The target is a glyoxalase/bleomycin resistance protein/dioxygenase from Bacteroidota.

Target sequence: MNQLIIYLTFNGNCREAMSFYQACLGGELEFQTIGESPMAEQLPEKIKDFILHATLRNEHLLLMGTDMVGEQGLVKGNAMSILIECQNEAEIQVYYQLLSRGGRTTHPIESTFWGALFGGLTDKYGNNWLLHCAKNQRLTQVEAAN

Starting minibinder sequence: MSKDERLKELNEILDENFGEIMKEAKTLKDLINSFFRIIFDFFDKEGDGKLDEEEIKIFLEAMYYANPYILQFVLANQ

Computed backbone of the complex, before any changes:
């Protein structure tokens, strides 16, 4: 295995969703629409903004997205979550606040009995996120300030 | 020809063209445009550069089958 990558499917709102993730997580967002493709003028205006492929990339993540949905359609469930291992306590609080905007929280950020922070949310596009900050990352931030 | 048989035929055409497209494409846009053209022309029965409403629907579903080739290019050019 060389790499595990998150590939997200949307039903017409991929541009909005990937722009939202860029605002939350940072990185370079690149995409191509149907309207930018050859013979696009022969297609209905309502589909020209559909995303053929989108990539959000930074030092820590690669997210891909599309509005191209196969014949079976798009069904979103609750079985999968994207986990962010946060670098420190400030980062987990920021991501929790930003990603849950317009969505809902599923687990408030709380300490575990072994000293980590953990939280969960469903974003406004129906994608599930878990956030974790290890004890040594919390304590390392405080110790470095001393 | 059934929808499944048409999509199988399209996948064979995409596979046959993949090697040349990957060699010629300089950007992701070049790659997507090449697959877009192949898939569009496959469903353009009259060859007049136009798709009817039913053909547009099937075309959009068929663009899903370009995803593996797009991924190959993106990952090869990281």
């Amino acid at each position: 295995m060389n790499q595990l990558i998150i590939y997200l499917t949307f039903n017409g709102n991929c541009r909005e969703a990937m722009s939202f993730y860029q605002a939350c997580l940072g990185g370079e967002l690149e995409f191509q629409t149907i309207g930018e493709s050859p013979m696009a003028e022969q297609l209905p205006e309502k589909i020209k903004d559909f995303i053929l492929h989108a990539t959000l990339r930074n030092e820590h993540l690669l997210l891909m997205g599309t509005d191209m949905v196969g014949e079976q359609g798009l069904v979103k469930g609750n079985a999968m979550s994207i986990l962010i291992e946060c670098q420190n306590e400030a980062e987990i609080q920021v991501y929790y606040q930003l990603l849950s905007r317009g969505g809902r929280t599923t687990h408030p950020i709380e300490s575990t009995f072994w000293g980590a922070l953990f939280g969960g949310l469903t974003d406004k596009y129906g994608n599930n996120w878990l956030l974790h900050c290890a004890k040594n990352q919390r304590l390392t931030q405080v110790e470095a300030a001393n | 020809m059934s929808k499944d048989e048409r999509l199988k035929e399209l996948n064979e055409i995409l596979d046959e063209n993949f090697g040349e497209i990957m060699k010629e494409a300089k950007t992701l846009k070049d790659l997507i445009n090449s697959f877009f053209r192949i898939i569009f022309d496959f469903f353009d029965k009259e060859g007049d550069g136009k798709l009817d409403e039913e053909e547009i629907k099937i075309f959009l579903e068929a663009m899903y089958y370009a995803n593996p080739y797009i991924l190959q290019f993106v990952l090869a050019n990281q």

None of these binders has been made or assayed, and all structures and binding effects are predictions.

The first variant, Phe59Met in binder helix 3, ranks level with the starting design. Phenylalanine only grazes target Leu43, whereas the flexible methionine rests against it. The closer contact brings no evident benefit, and Phe59 stays.

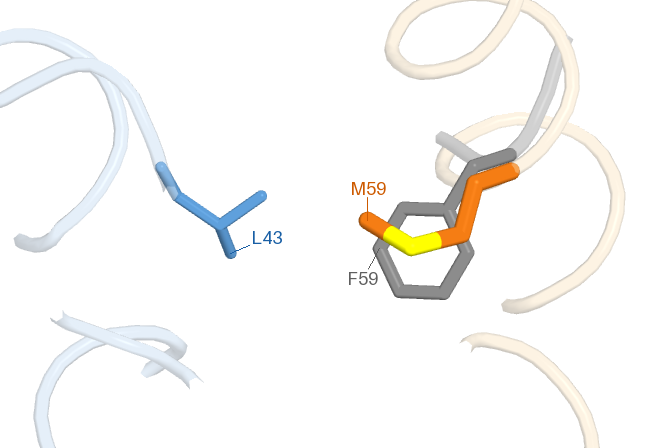
Phe59Met beside target Leu43, with the old side chain in gray, the new one in orange and the target in blue. In every panel, a dashed line is a polar contact in that particular model; the text counts only contacts that most of the models share.

Ile32Val, in helix 2, is predicted to be harmless but is not adopted. The isoleucine lies against target Gln32 and Leu52. The variant cannot be placed reliably on the target, so whether the shorter valine keeps these contacts is uncertain.

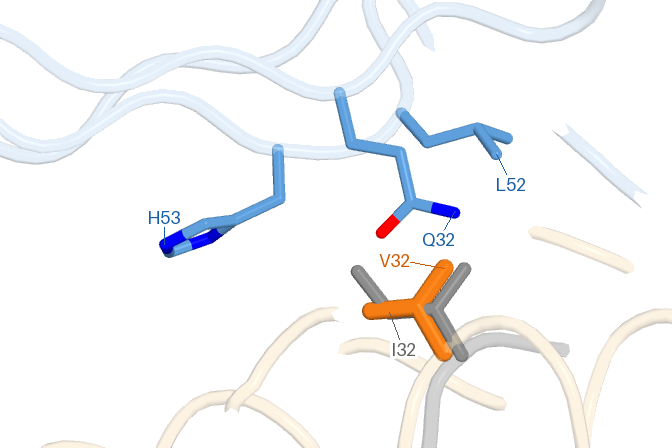
Ile32Val with target Gln32, Leu52 and His53.

Glu61Val/Ile70Glu, both in helix 3, leaves the ranking about unchanged. Valine keeps the contact with target Glu71. Isoleucine's packing against target His53 gives way to a glutamate that only brushes target Leu52 and His53, while binder Leu28 gains contact with that histidine. Neither replacement is kept.

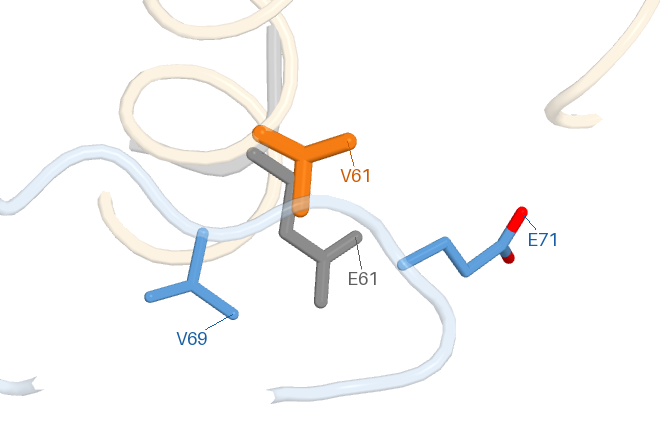
Glu61Val with target Val69 and Glu71.

Ile56Ser/Tyr64Glu is expected neither to help nor to hurt, and is set aside. In helix 3, the small serine retains target Pro44 but loses target Leu43, and position 64 trades target Val69 and Gly70 for Met68. Helix 2 contacts also shift, with binder Phe36 leaving target Pro38 and Leu52 and gaining target Met39.

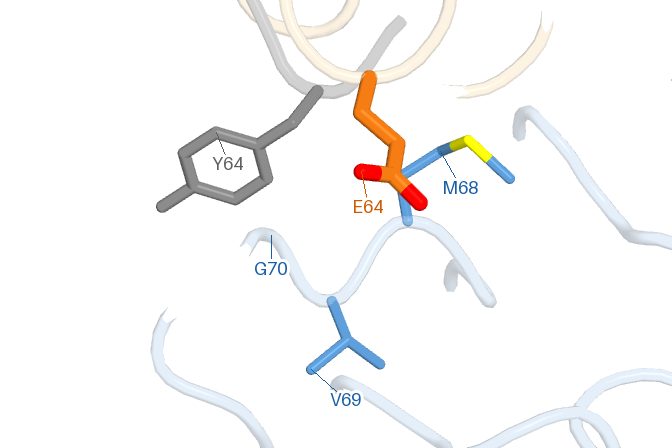
Tyr64Glu with target Met68, Val69 and Gly70.

Ile70Phe ranks about the same as the start, which remains the best design so far. The variant's placement is too uncertain to tell whether the aromatic ring takes over isoleucine's contact with target His53.

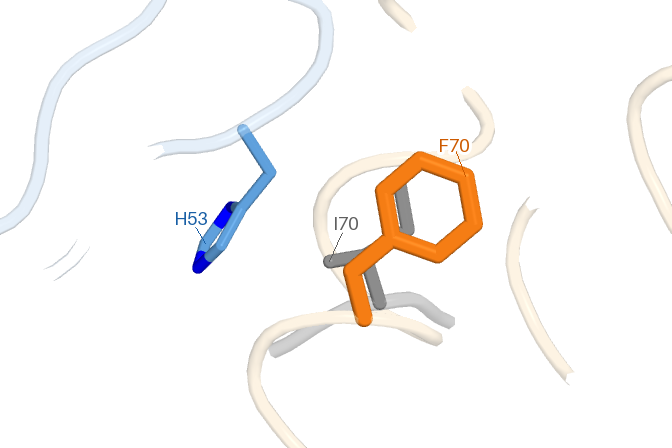
Ile70Phe beside target His53.

Asn33Asp/Arg37Tyr, in helix 2, is predicted to make little difference and is not retained. Aspartate stays against target Pro38 but lacks asparagine's hydrogen bond to target Gln32. Arginine lies along target Pro38 and Met39, whereas tyrosine scarcely reaches the proline, suggesting that the lost contacts matter little here.

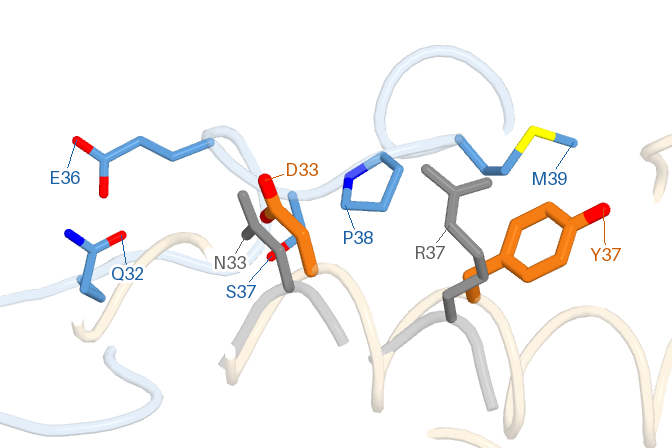
Asn33Asp/Arg37Tyr with target Gln32, Pro38 and Met39.

Leu71Pro is predicted to be harmless. Although proline usually strains a helix, it meets target Tyr7 and Met64 as leucine does. One turn earlier in helix 3, binder Asn67 loses its hydrogen bond to target Tyr7 and rests against it instead. Leu71 stays.

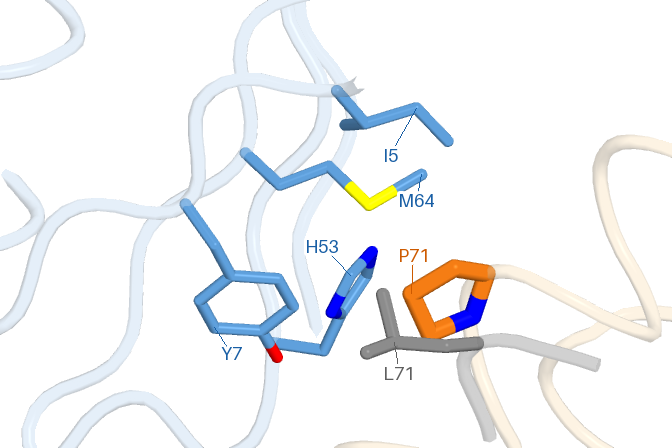
Leu71Pro with target Ile5, Tyr7, His53 and Met64.

Phe40Lys, in helix 2, is predicted to bind far more tightly and becomes the best design so far. Phenylalanine contacts target Met39, while lysine reaches both Met39 and Gln42 in the same target loop. Its hydrocarbon stem and charged tip plausibly suit this mix of nonpolar and polar neighbours. Wider shifts may also contribute: binder Leu28 gains target Gln32 and His53, and binder Phe36 gains target Met39. Meanwhile, binder Asn33 loses its hydrogen bond to target Gln32, and binder Arg37 leaves target Pro38 and Met39.

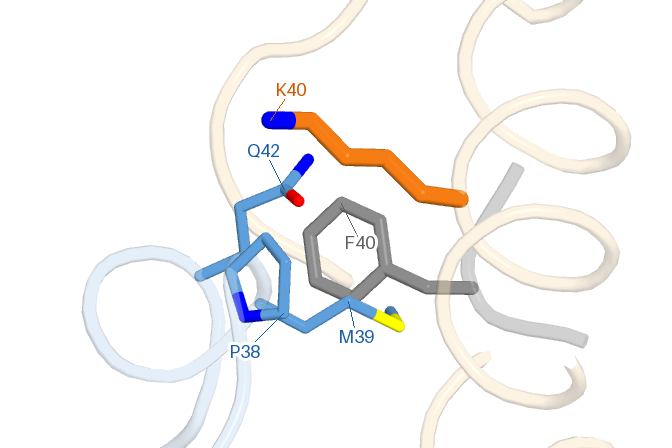
Phe40Lys with target Pro38, Met39 and Gln42, the old binder superimposed on the new pose.

Lys29Asn/Asn33Arg/Lys40Asn ranks lower and is dropped. Position 29 moves from the edge of target Gln32 to that of target Glu36, and position 33 stays on target Pro38. Asn40 keeps target Met39 and hydrogen-bonds to target Gln42, but the backbone of binder Gly49 loses its own bond to that glutamine, and binder Phe36 loses target Leu52. These losses may outweigh the gains, though no single replacement can be blamed.

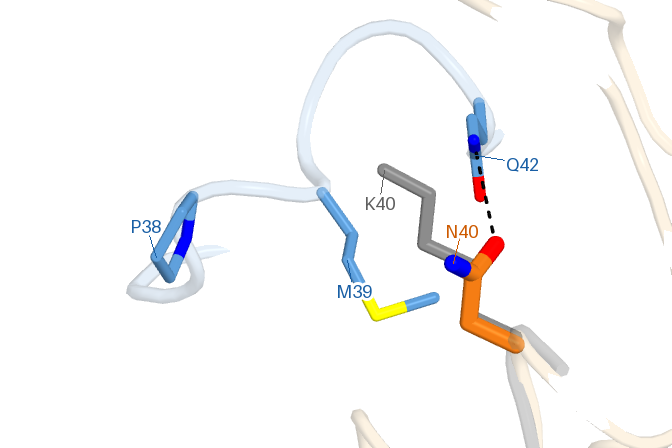
Lys40Asn with target Pro38, Met39 and Gln42.

Asp4Asn, in helix 1, is expected to have little effect and is not carried forward. Neither side chain makes a consistent contact with the target in this design.

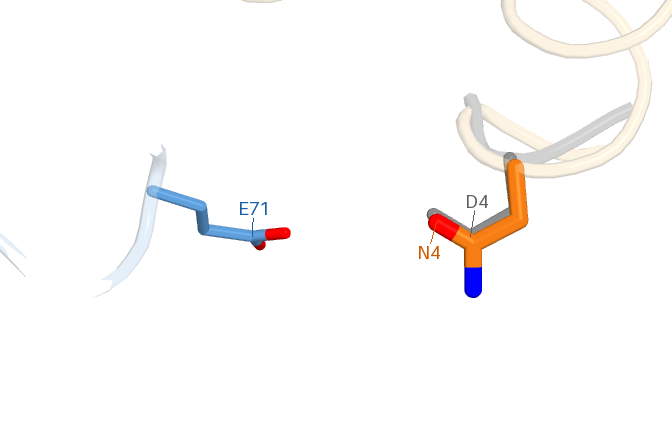
Asp4Asn with target Glu71.

Ile70Glu, now on its own, is predicted to bind far more weakly and is rejected. Isoleucine sits against target His53, and with glutamate no dependable binding arrangement emerges. The cost of partly burying a charge is one possible reason. However, the same replacement is tolerated alongside Glu61Val in the starting design, so any such cost appears to depend on the rest of the binder.

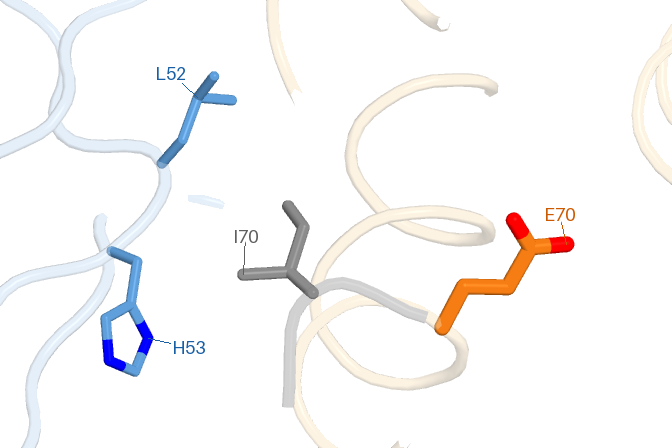
Ile70Glu with target Leu52 and His53, the variant superimposed on the earlier design's pose.

Phe59Ser/Glu61Asn/Leu75Tyr ranks far lower and is discarded. Beforehand, Phe59 lies against target Ile34 and Leu43, Glu61 hydrogen-bonds to the backbone of target Glu71 despite their like charges, and Leu75 skims target Ile5 and Met64. The variant's own contacts cannot be assigned with confidence. Serine may remove useful nonpolar surface, but its effect is inseparable from those of the other replacements.

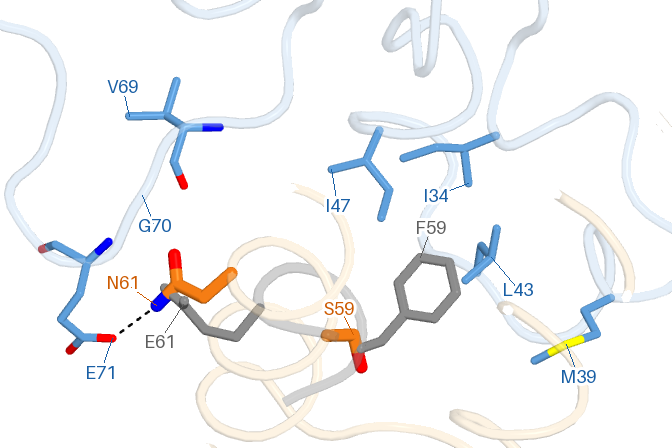
Phe59Ser/Glu61Asn with target residues including Ile34, Leu43 and Glu71.

Asn33Asp/Met63Ala is predicted to bind better, and both replacements are carried forward. Aspartate preserves the contact with target Pro38. In helix 3, methionine's packing against target Leu52 shrinks to a light touch of alanine on target Leu52 and Met68. Binder Ile70 now reaches target Leu52 and binder Leu51 meets target Gln42, although binder Leu28 loses target His53 and binder Gly49 loses its hydrogen bond. The smaller side chain may let its neighbours settle differently, but neither replacement is tried alone.

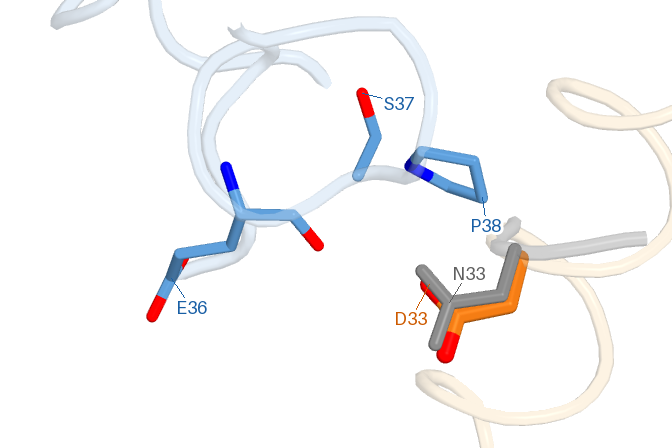
Asn33Asp with target Glu36, Ser37 and Pro38.

Lys29Asn/Ile70Val is expected to hurt and is not kept. Position 29 stays at the fringe of target Gln32 and loses its faint contact with target Glu36. Valine, one carbon smaller than isoleucine, holds target His53 but not Leu52, and binder Gln78 loses its hydrogen bond to target Gln3. Reduced packing, the lost bond or removal of a positive charge near an acidic residue could each contribute.

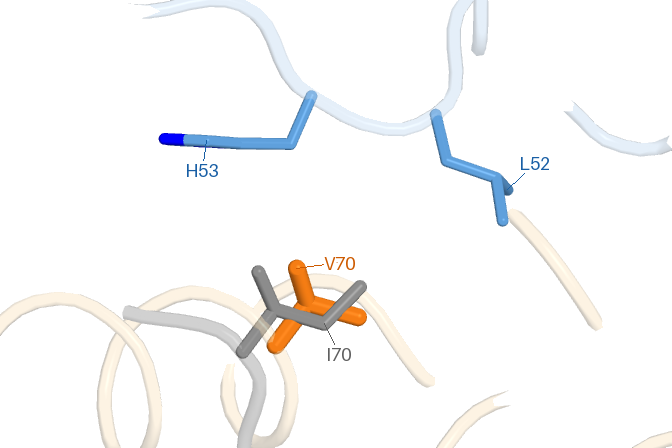
Ile70Val with target Leu52 and His53.

Gly49Lys/Phe59Val/Glu61Gln ranks higher and becomes the best design so far. Loop position 49 only brushes target Gln42 before and after. Valine keeps target Met39 while giving up target Ile34 and Leu43, so a large ring at 59 appears dispensable. At 61, the hydrogen bond moves from the backbone of target Glu71 to that of target Val69, and glutamine lies along target Gly70 and Glu71. A neutral amide may suit this acidic loop better, though the gain belongs to the replacements jointly.

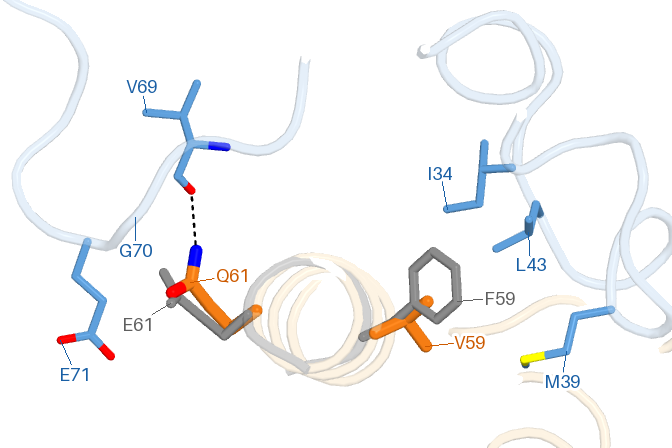
Phe59Val/Glu61Gln with target Ile34, Met39, Leu43, Val69, Gly70 and Glu71.

Lys29Gln/Val59Met/Leu71Glu is predicted to bind worse and is dropped. Gln29 gains a hydrogen bond to the backbone of target Glu36, and the new glutamate adds one to target Tyr7, which leucine simply rests against. Methionine, however, abandons valine's contact with target Met39 and hardly reaches target Leu43 and Ile47. The new bonds may not repay the lost packing or the cost of stripping water from a carboxylate.

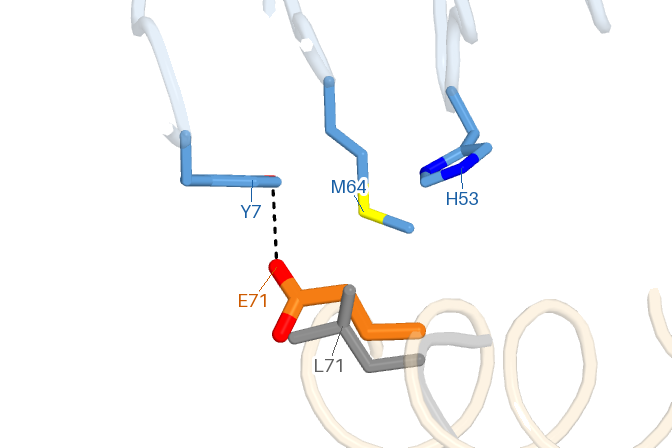
Leu71Glu with target Tyr7, His53 and Met64.

Arg37Gln/Ala63Glu is predicted to be harmful, so Arg37 and Ala63 remain. Glutamine retains little of arginine's contact with target Pro38, and position 63 switches from target Met68 to Leu52, a nonpolar partner poorly matched to glutamate. Both replacements also make the binder more negative, which may be unfavorable near the target's acidic residues.

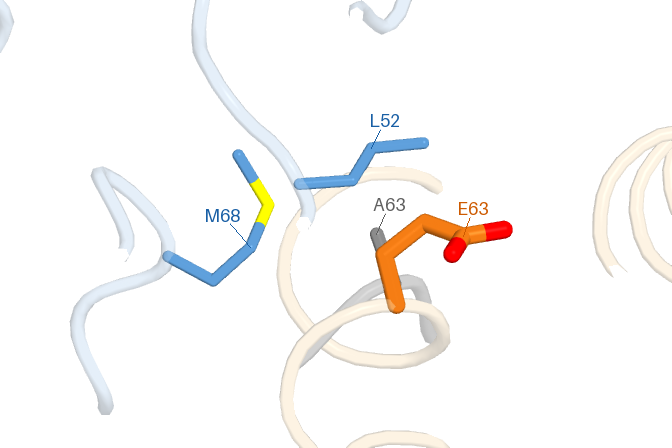
Ala63Glu with target Leu52 and Met68.

With Met1Arg/Asp44Glu, the ranking hardly moves, and the pair is not adopted. Both loop positions lack a lasting target contact before and after, and the contact shifts elsewhere have no apparent net effect.

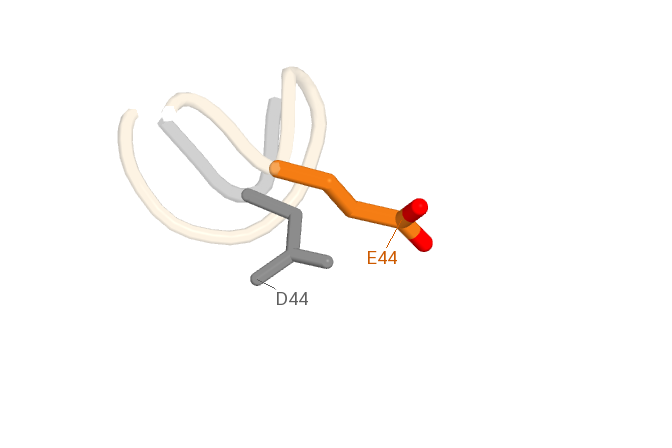
Asp44Glu, with no target residue near enough to be drawn.

Met22Lys/Asn67Lys is predicted to bind more tightly and is kept. Position 22, in helix 1, has no persistent target contact in either form. At 67, asparagine's hydrogen bond to target Tyr7 gives way to a lysine lying against target Tyr7 and Met68. Binder Leu60 gains target Phe50, while binder Gln61 loses target Val69 and Gly70 and binder Ala63 loses target Met68. Lysine's longer reach may help, as may the added positive charge at either position, but the two replacements are not separated.

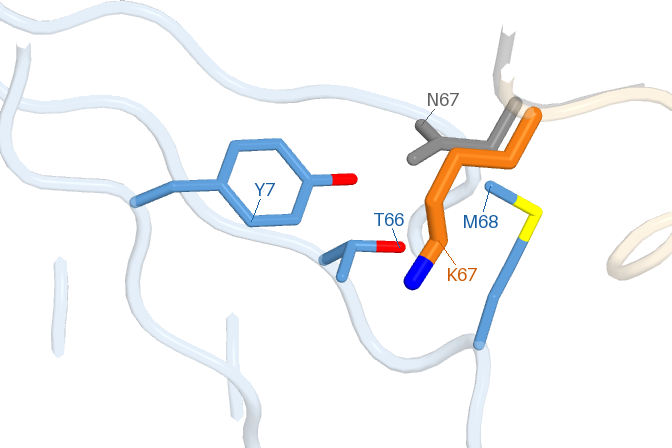
Asn67Lys with target Tyr7, Thr66 and Met68.

The best design overall carries Met22Lys/Asn33Asp/Phe40Lys/Gly49Lys/Phe59Val/Glu61Gln/Met63Ala/Asn67Lys. It is predicted to bind far better than the start, and its interface is modelled with confidence.

Final sequence: MSKDERLKELNEILDENFGEIKKEAKTLKDLIDSFFRIIKDFFDKEGDKKLDEEEIKIVLQAAYYAKPYILQFVLANQ

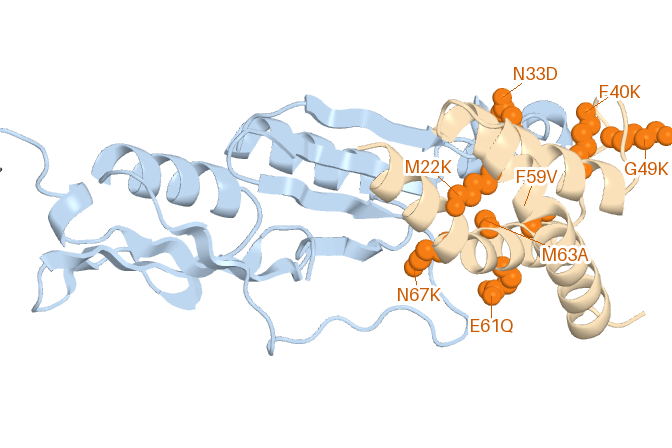
The final complex, with the target in pale blue, the binder in pale orange and side chains that differ from the start as orange spheres.

The predictions favor a binder that presents largely nonpolar faces of two helices, bordered by polar groups. In helix 2, Leu28, Ile32 and Phe36 together cover target Gln32, Ile34, Leu52 and His53. Binder Phe36, Ile39, Lys40, Leu51 and Val59 surround target Met39. In helix 3, Ile56 meets target Pro44, Leu60 meets target Phe50, Tyr64 lies along target Met68 to Gly70, Lys67 and Leu71 contact target Tyr7, and Ile70 and Val74 contact target His53. Hydrogen bonds link binder Gly47, Lys50 and Leu51 to the target loop at Glu41 and Gln42, and binder Gln78 to target Gln3 and Arg57.

The clearest preferences, each from a single replacement, are lysine over phenylalanine at binder position 40 and, with that lysine present, isoleucine over glutamate at 70. Combined replacements lend weaker support to aspartate at 33, valine at 59, glutamine at 61, alanine at 63 and lysines at 22, 49 and 67. Added lysines may complement target Glu36, Glu41 and Glu71, although the gain with Asn33Asp/Met63Ala suggests that net charge is not the whole explanation. The predictions disfavor variants that remove binder Lys29, shorten Ile70, or place serine at 59 or glutamate at 63 or 71, though none of these changes is isolated. They also give no consistent reward for new hydrogen bonds that come with a loss of nonpolar packing.